Start with the surface this binder covers. It is a patch of neighbouring strands bordered by loops, rich in greasy and aromatic side chains, with exposed backbone to hydrogen-bond and a few positively charged residues. It belongs to an Hcp1 family type VI secretion system effector; Hcp proteins are best known for stacking as rings into the tube of that secretion machine. Our binder is a small helical protein of 88 residues. Everything here, the structures as well as the outcomes, comes from computation, and nothing has been measured in an assay.

The target sequence: MPIYMQLDGVPGDATHETHREWMDIETLHWNVARNMNTQAGSTANREASEPTVSEVVLTKVTDSSSTKLFAEACTGRTGKLCTIHLVTTGNPGDTYVEYKLTNTLVSNYSVDTSGDRPVETIRLNFTKMEVKYIPHDENHSPQSPMIASYDLTTTKAA

The starting binder, our first baseline: SRAEDEEMFRENVRFLKKRLSPKAYKDLLEAAESSKSIAEFGDNAAAVFAKHPTKHSEPMAIVFNMSLLNAERYWKSGSEAAEFMKKN

Structure prediction before any mutation:
């Protein structure tokens, strides 16, 4: 459940033992999509477009990072490394999924005050996504991960 | 680069061999061999993971699916993925 984000140069208010000054994230969303055509009379061969990995959309409660996130959305021109950790519930909990977003810019910053606290929605544009799954043993020691990455700027001839 | 992607594929095969039971890994390899596309392999692999649940199942599936997106750049069929899996 706990999600923490570090965007280089943009400290937040997180106090979690291994994520001090990261941002506390409430929700995280991204998807992949393709356009596909189903051929009449055949299920064996479908045409599909190149996949599209979405921008990452996340929500957080307003904290000390908010001013810089707003500035990044307005004038940010230099992509930064963004690291996102999904952490198991517990004390301190285990980081079991890591996202790394390369060359990250803030493409949207919005605030909603209709709830009991202001909630910010942050949309991140990036050129590469890495995802790690990190198993942990009974002593909460990280083990060799499973890793994948996808570079949105790379096109390969089939 | 292709070299970097192939190293990641190789590491992922090692992970799957270590974390899946021998039967689950065999089922996964057979799913690859029988699949006419990487997308079909992804669907068949999801069925294999559901049949052989582990504590790794959900986070592993996320990374596995991302890996298959990347694999479609290099391979047209599940059998090509199977050949890669056999070499490692």
């Amino acid at each position: 459940m706990p999600i923490y984000m570090q965007l280089d140069g943009v400290p937040g208010d997180a106090t979690h033992e291994t994520h001090r000054e990261w941002m506390d994230i409430e929700t995280l969303h991204w998807n992949v999509a393709r356009n596909m055509n189903t051929q009449a009379g055949s299920t064996a061969n479908r045409e599909a477009s190149e996949p599209t990995v979405s921008e990452v959309v996340l929500t957080k409660v307003t904290d000390s990072s908010s001013t810089k996130l707003f500035a990044e959305a307005c004038t940010g021109r230099t992509g930064k490394l963004c690291t996102i950790h999904l952490v198991t519930t517990g004390n301190p909990g285990d980081t079991y999924v890591e996202y790394k977003l390369t060359n990250t810019l803030v493409s949207n910053y919005s605030v909603d005050t209709s709830g009991d606290r202001p909630v910010e929605t942050i949309r991140l544009n990036f050129t590469k996504m890495e995802v790690k799954y990190i198993p942990h043993d009974e002593n909460h020691s990280p083990q060799s991960p499973m890793i994948a990455s996808y570079d949105l700027t790379t096109t390969k001839a089939a | 680069s292709r070299a970097e992607d192939e190293e990641m594929f190789r590491e992922n095969v090692r992970f799957l061999k270590k974390r899946l039971s021998p039967k689950a890994y065999k089922d996964l390899l057979e799913a690859a061999e029988s699949s006419k596309s990487i997308a079909e392999f992804g669907d068949n692999a999801a069925a294999v993971f559901a049949k052989h649940p582990t504590k790794h199942s959900e986070p592993m599936a996320i990374v596995f699916n991302m890996s298959l997106l990347n694999a479609e750049r290099y391979w047209k069929s599940g059998s090509e993925a199977a050949e890669f899996m056999k070499k490692n």

Two binder helices do most of the work. From helix 1, M8 rests against the target's I147, A148 and S149. N12 lies against M146 and hydrogen-bonds to the backbone of I147. F15 sits among Y133, P135, P145 and M146, with L16 also on M146 and R19 on P135.

From helix 4, H56 hydrogen-bonds to Y133, and P59 leans on that same tyrosine. M60 and F64 meet M146. V63 nestles against V131, Y133, M146, I147 and A148, while M66 spans W30, M129, V131, A148, S149 and Y150. L69 fits against V32, P51 and Y150. N70 touches Y150 and hydrogen-bonds to the backbone of S149. R73 contacts Y150 and T154, with hydrogen bonds to Y150 and to the backbone of D151 and T154.

Now we change things, always working from the baseline.

Variant 1: F15L, V63E, N70V

For the F15L, V63E, N70V variant, binding to the target probably deteriorates, and by a wide margin. The baseline stays. All three residues touch the target beforehand: F15 and V63 through broad greasy contacts, N70 through Y150 and the backbone of S149. Afterwards the model can't place the binder with confidence, so there are no new contacts to read. One likely contributor is V63E, which puts a negative charge where a small greasy side chain faced V131 and I147. But three replacements arrive together, and we can't divide the blame.

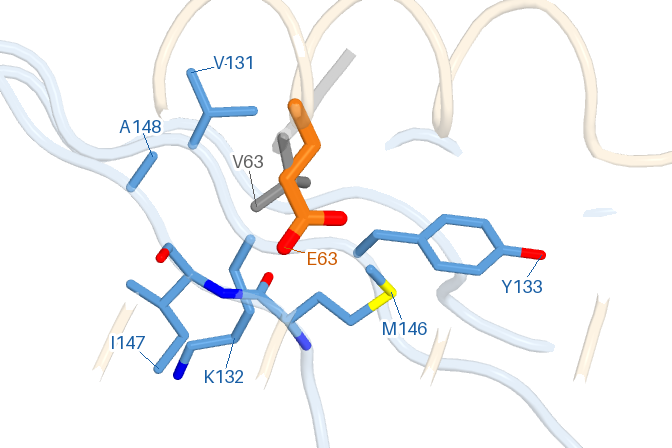
Close-up of V63E, with the old side chain in gray, the new one in orange, and the target's V131, K132, Y133, M146, I147 and A148 in blue. Each close-up shows one of several predicted models, with close polar atoms joined by dashes; the text follows the consensus of the predictions, so the two can differ.

Variant 2: E7K

In this binder, E7K is predicted not to alter binding noticeably. The baseline stays. Position 7 is on helix 1, and neither the original glutamate nor the new lysine has a steady contact with the target. The replacement reverses a charge, but presumably too far from the target to matter much.

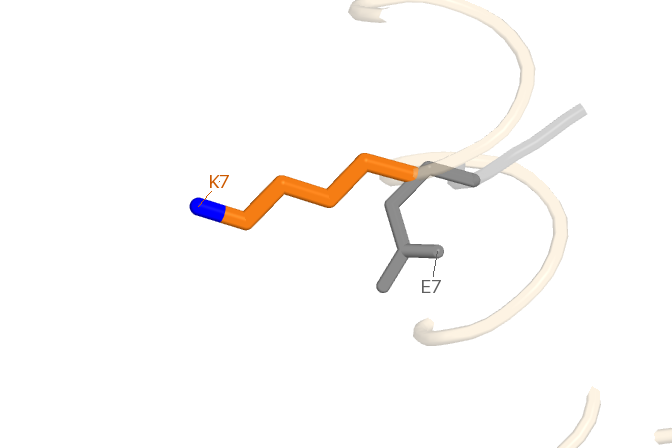
Close-up of E7K, with no target residue near enough to be drawn.

Variant 3: A39Y, L69Y, R73W

The interface with the target after A39Y, L69Y and R73W is plausibly far less stable. We keep the baseline. A39, on helix 3, has only a marginal contact with the target's R34. L69 and R73, on helix 4, are more involved: L69 against V32, P51 and Y150, and R73 hydrogen-bonding around Y150, D151 and T154. With all three changed, no trustworthy placement comes back. A fair inference is that R73W hurts by trading a charged side chain, rich in hydrogen bonds, for a bulky and mostly greasy ring. The variant doesn't isolate that effect.

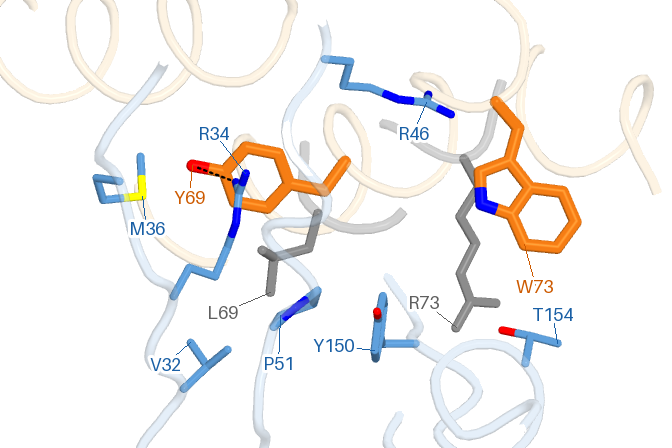
Close-up of R73W and L69Y, with the target's V32, R34, M36, R46, P51, Y150 and T154.

Variant 4: P59L, E72A

Given P59L and E72A, the model would expect binding that is greatly diminished. The baseline is unchanged. Both positions are on helix 4. P59 sits against the target's Y133, and E72 just reaches R34. After the double replacement, the binder's position is no longer predicted with confidence. E72A removes a negative charge close to a positively charged arginine, which may be part of the loss. P59L could equally be responsible.

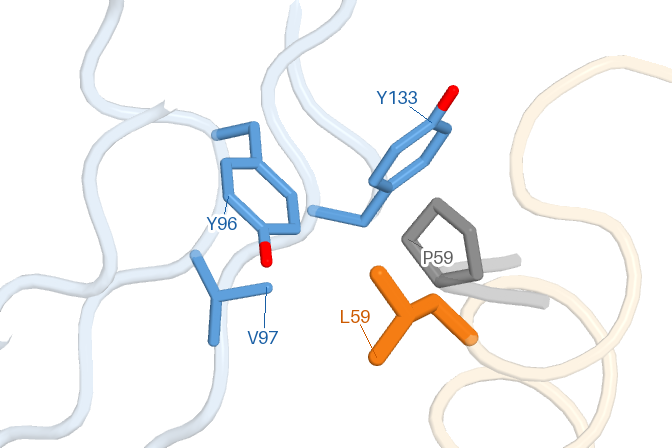
Close-up of P59L, with the target's Y96, V97 and Y133.

Variant 5: M8F

Introduced into the binder, M8F gives an affinity that is predicted to be compromised, a plain loss rather than a collapse. The baseline stays. This time the replacement is alone, and the binder still docks. On helix 1, M8 covers I147, A148 and S149 of the target; F8 keeps only I147. Phenylalanine is greasy too, but its ring is stiffer than methionine's flexible chain, which may be why it covers less of this strand.

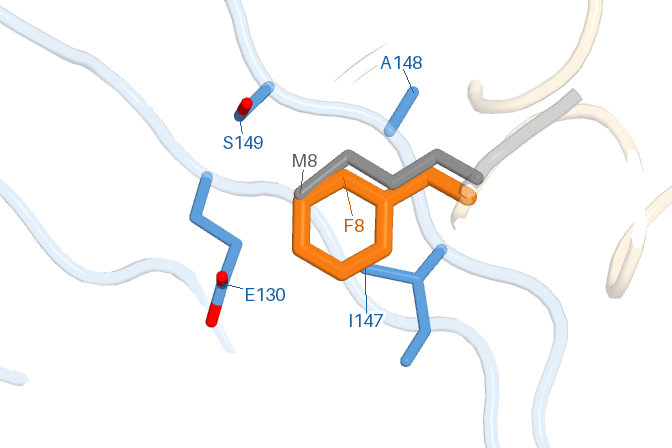
Close-up of M8F, with the target's E130, I147, A148 and S149.

Variant 6: R19Y, L69Y, E72A

For the R19Y, L69Y, E72A variant, binding to the target probably deteriorates badly. The baseline holds. R19, on helix 1, lies against P135; L69, on helix 4, against V32, P51 and Y150; and E72 is at the edge of reach of R34. None of the new side chains gets a confident placement. We have now met L69Y twice, both times in company and both times with a large predicted loss. Tyrosine's extra bulk and polar hydroxyl may sit poorly where leucine met V32 and P51, though no variant tests that alone.

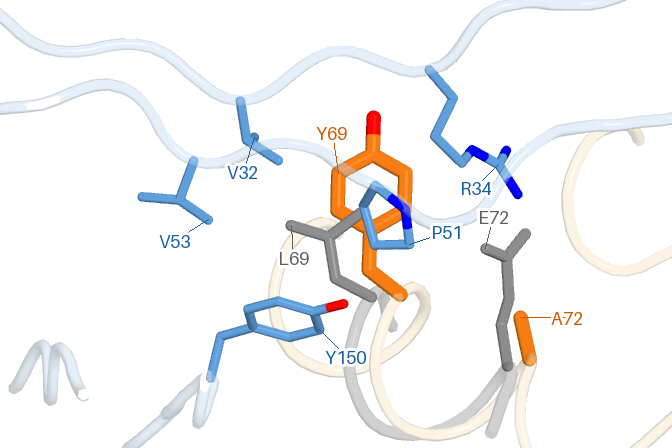
Close-up of L69Y and E72A, with the target's V32, R34, P51, V53 and Y150.

Variant 7: R19N, P59A

In this binder, R19N with P59A is predicted to reduce binding severely. We stay with the baseline. R19 on helix 1 rests on the target's P135, and P59 on helix 4 rests on Y133. With both replaced, the model loses its grip on where the binder sits. Asparagine is much shorter than arginine, so it probably covers P135 less well. P59A may matter as much, and the pair can't be separated.

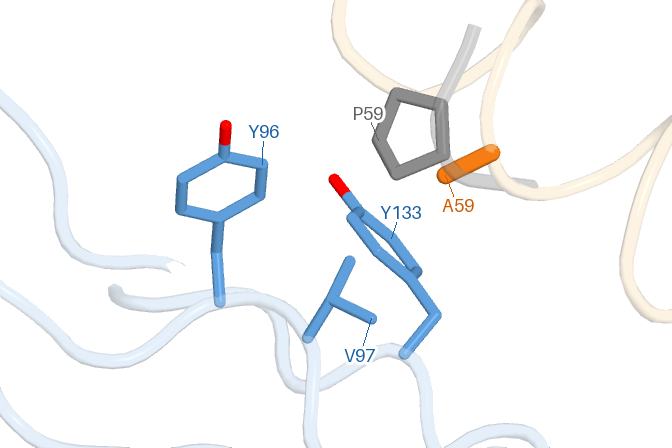
Close-up of P59A, with the target's Y96, V97 and Y133.

Variant 8: I62V

The interface with the target after I62V is plausibly less stable, again a plain loss. The baseline stays. I62, on helix 4, only grazes V131, while V62 settles against W30. That sounds like a gain, but the neighbours pay: M66 loses its contact with Y150, and N70 loses both Y150 and its hydrogen bond to the backbone of S149. Valine is slightly smaller than isoleucine, and that small change may be enough to disturb how the helix sits.

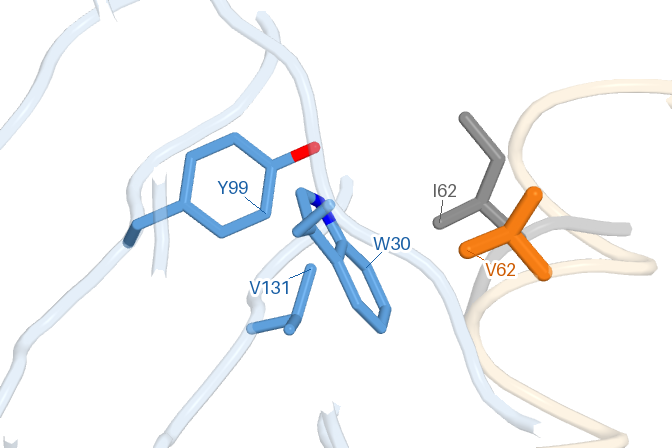
Close-up of I62V, with the target's W30, Y99 and V131.

Variant 9: N12Q, F15K, R73I

Given N12Q, F15K and R73I, the model would expect binding that is heavily diminished. The baseline remains. Each position starts with real work: N12 on M146 and the backbone of I147, F15 among Y133, P135, P145 and M146, and R73 around Y150, D151 and T154. Afterwards there is no reliable arrangement to inspect. F15K swaps an aromatic ring for a charged chain in a largely greasy setting, a plausible source of trouble, but one of three candidates.

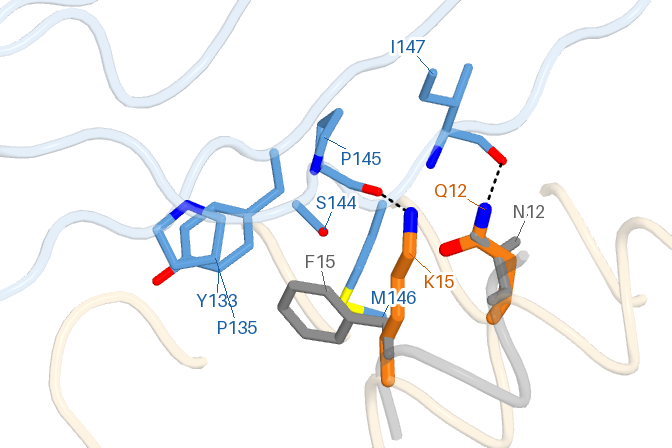
Close-up of F15K and N12Q, with the target's Y133, P135, S144, P145, M146 and I147.

Variant 10: Y74F

Introduced into the binder, Y74F gives an affinity that is predicted to be compromised, to a plain degree. The baseline stays. Position 74 is near the end of helix 4, and neither tyrosine nor phenylalanine holds a steady contact with the target. The only chemical difference is a lost hydroxyl. The contacts don't tell us why that should matter.

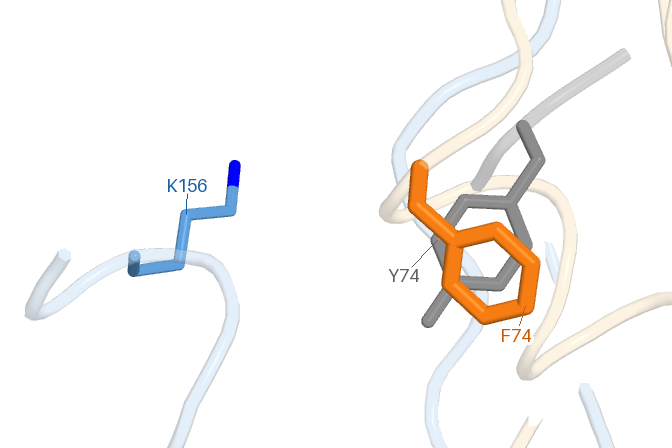
Close-up of Y74F, with the target's K156.

Variant 11: Y25F, Y74H

For the Y25F, Y74H variant, binding to the target probably improves. This becomes the new baseline. Y25 is on helix 2 and Y74 on helix 4, and neither position holds the target steadily before or after. In fact, M8 loses its contact with I147, and N70 its contact with Y150. So the contacts don't explain the gain. At position 74, histidine keeps some polarity where phenylalanine had none, but Y25F came along too, and the credit stays shared.

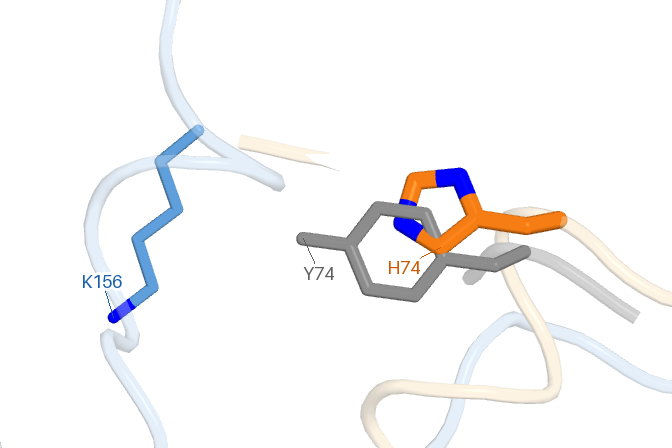
Close-up of Y74H, with the target's K156.

Variant 12: S79G

In this binder, S79G is predicted to leave binding about where it was. The baseline, now carrying F25 and H74, stays. Position 79 is on helix 5, and neither serine nor glycine has a steady contact with the target. Losing this small side chain away from the interface probably changes little that the target can feel.

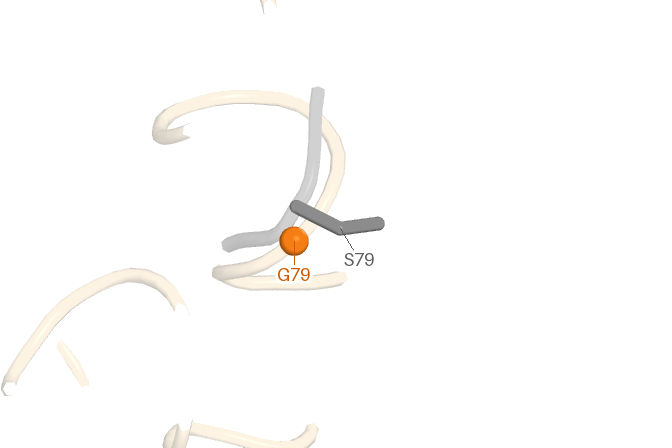
Close-up of S79G, with no target residue near enough to be drawn.

Variant 13: V63I, M66L

The interface with the target after V63I and M66L is plausibly far less stable. The baseline stays. These are gentle swaps, greasy for greasy, and the binder still docks. I63 keeps V63's contacts with V131, M146, I147 and A148 and adds K132 and Y133. L66 keeps V131, A148, S149 and Y150 but gives up W30 and M129. Leucine's shorter reach may account for those losses. Even so, the contacts don't explain so large a drop, and we can't say which replacement drives it.

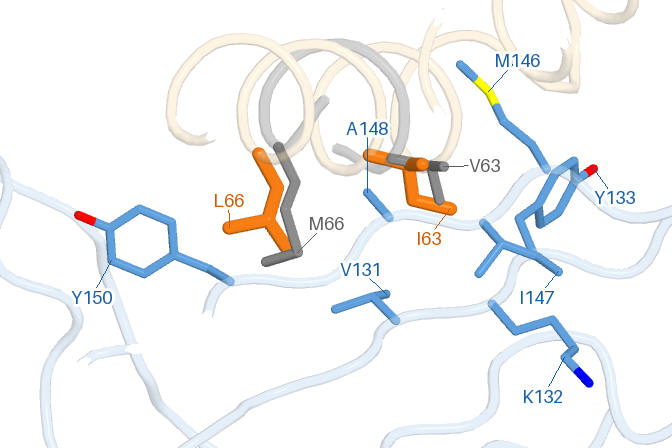
Close-up of V63I and M66L, with the target's V131, K132, Y133, M146, I147, A148 and Y150.

Variant 14: S67A

Given S67A, the model would expect binding that is improved. This single replacement joins the baseline. Position 67 is on helix 4, where serine makes only slight contact with the target's A148, and alanine does the same. What changes is polarity: a hydroxyl gives way to a plain methyl group, which probably suits a greasy neighbour better.

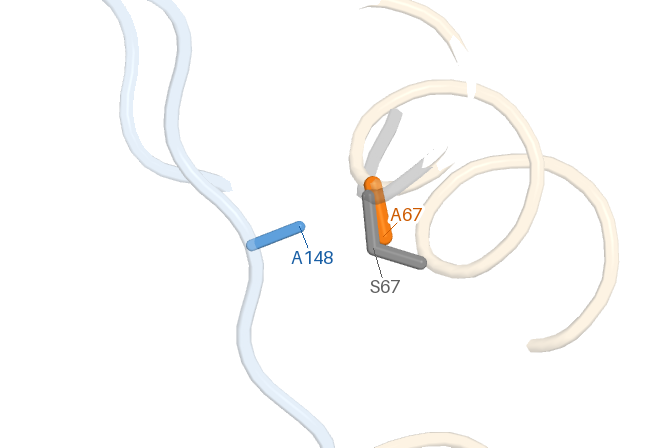
Close-up of S67A, with the target's A148.

Variant 15: E4A, R19Y, N88H

Introduced into the binder, E4A, R19Y and N88H together give an affinity that is predicted to be improved. All three enter the baseline. E4, at the start of helix 1, and N88, at the tail end of the chain, have no steady target contact before or after. R19 rests on P135, and so does Y19. There are losses elsewhere: H56 lets go of Y96, and P59 of Y96 and V97, contacts the baseline had picked up since the start. An aromatic ring against a proline is a comfortable match, which may help, but the variant doesn't isolate R19Y.

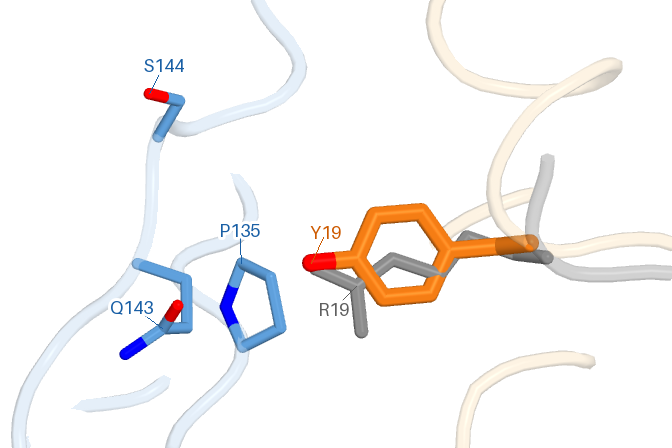
Close-up of R19Y, with the target's P135, Q143 and S144.

Variant 16: N12F, K55H, M60W

For the N12F, K55H, M60W variant, binding to the target probably deteriorates drastically. The baseline stays. N12 touches M146 and hydrogen-bonds to the backbone of I147. K55, in the loop before helix 4, brushes Y133 and H136, and M60 lies against Y133 and M146. After the changes, the model offers no dependable placement. Phenylalanine's side chain can't replace the hydrogen bond from N12, a reasonable suspect among three.

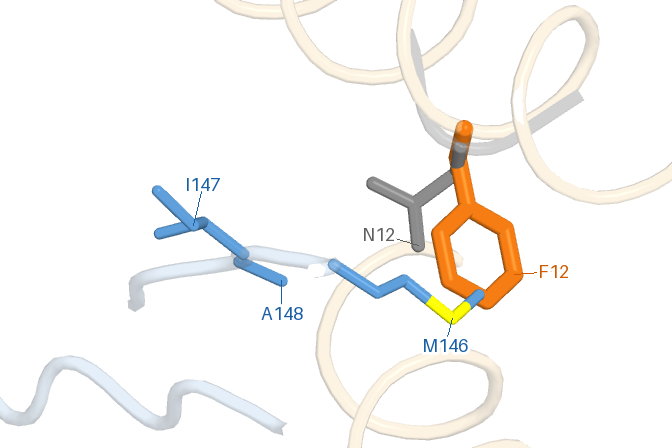
Close-up of N12F, with the variant laid onto the earlier design's pose and the target's M146, I147 and A148.

Variant 17: K55R

In this binder, K55R is predicted not to alter binding appreciably. The baseline is left as it is, with lysine at 55. Lysine only skims Y133 and H136, whereas arginine makes a hydrogen bond to the backbone of H136. The positive charge is kept, and the extra bond apparently adds little at this edge.

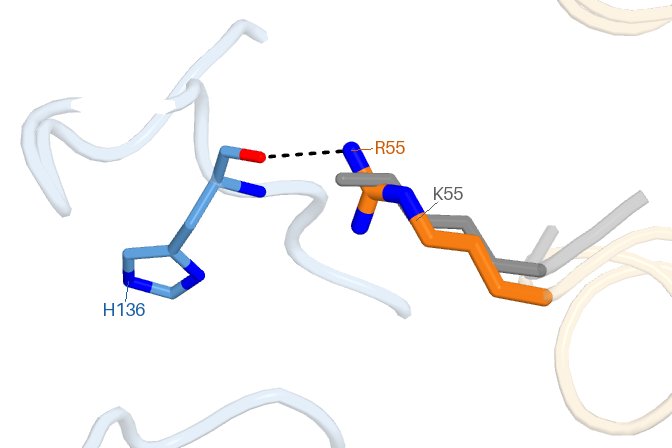
Close-up of K55R, with the target's H136.

What this surface wants

The best design overall is the baseline we now hold, carrying E4A, R19Y, Y25F, S67A, Y74H and N88H. Its binding is predicted to be far better than the starting design's, and its pose is a confident one: SRAADEEMFRENVRFLKKYLSPKAFKDLLEAAESSKSIAEFGDNAAAVFAKHPTKHSEPMAIVFNMALLNAERHWKSGSEAAEFMKKH

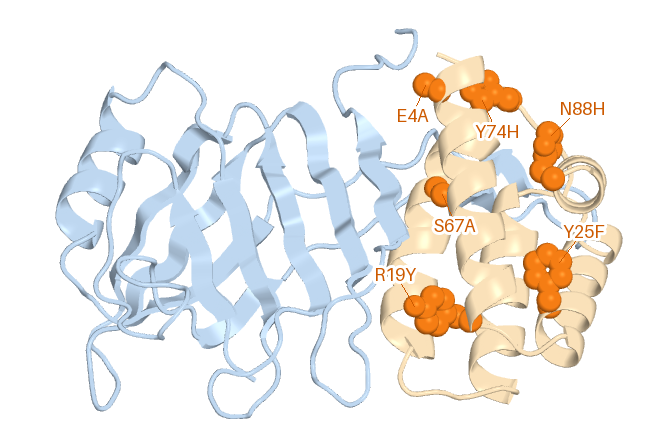
The whole final complex, with the target in pale blue, the binder in pale orange, and the side chains that differ from the start as orange spheres.

So what do the predictions favor? First, a greasy core on helix 4. V63 and M66 cover the strands around V131, I147 and A148, and even their conservative joint replacement is predicted to cost a lot. I62 is better kept than trimmed to valine, and alanine at 67 is favored over serine. L69 serves V32, P51 and Y150; tyrosine there appears only in failing combinations.

On helix 1, the predictions favor flexible M8 over phenylalanine. They also favor keeping F15 against Y133, P135, P145 and M146, and N12 with its hydrogen bond to the backbone of I147. Replacements at 12 and 15 came only in groups, so those lessons are softer. Against P135, tyrosine at 19 looks welcome in the final setting, although it also appeared in one failing group.

Around the rim, polar partners have their place. H56 hydrogen-bonds to Y133, N70 to the backbone of S149, and E72 now forms a salt bridge with R34. P59 and M60 are also best left alone on this evidence, again from grouped changes. R73 is less certain: its replacements came only in failing groups, yet it shows no steady contact in the final pose.

What to avoid, then, is charge in the greasy center, swaps that shrink or stiffen side chains already fitting the strands, and several changes to contact residues at once. And don't ignore positions off the interface: at 74, phenylalanine is predicted to hurt, while histidine, alongside Y25F, belongs to a gain that the contacts can't explain.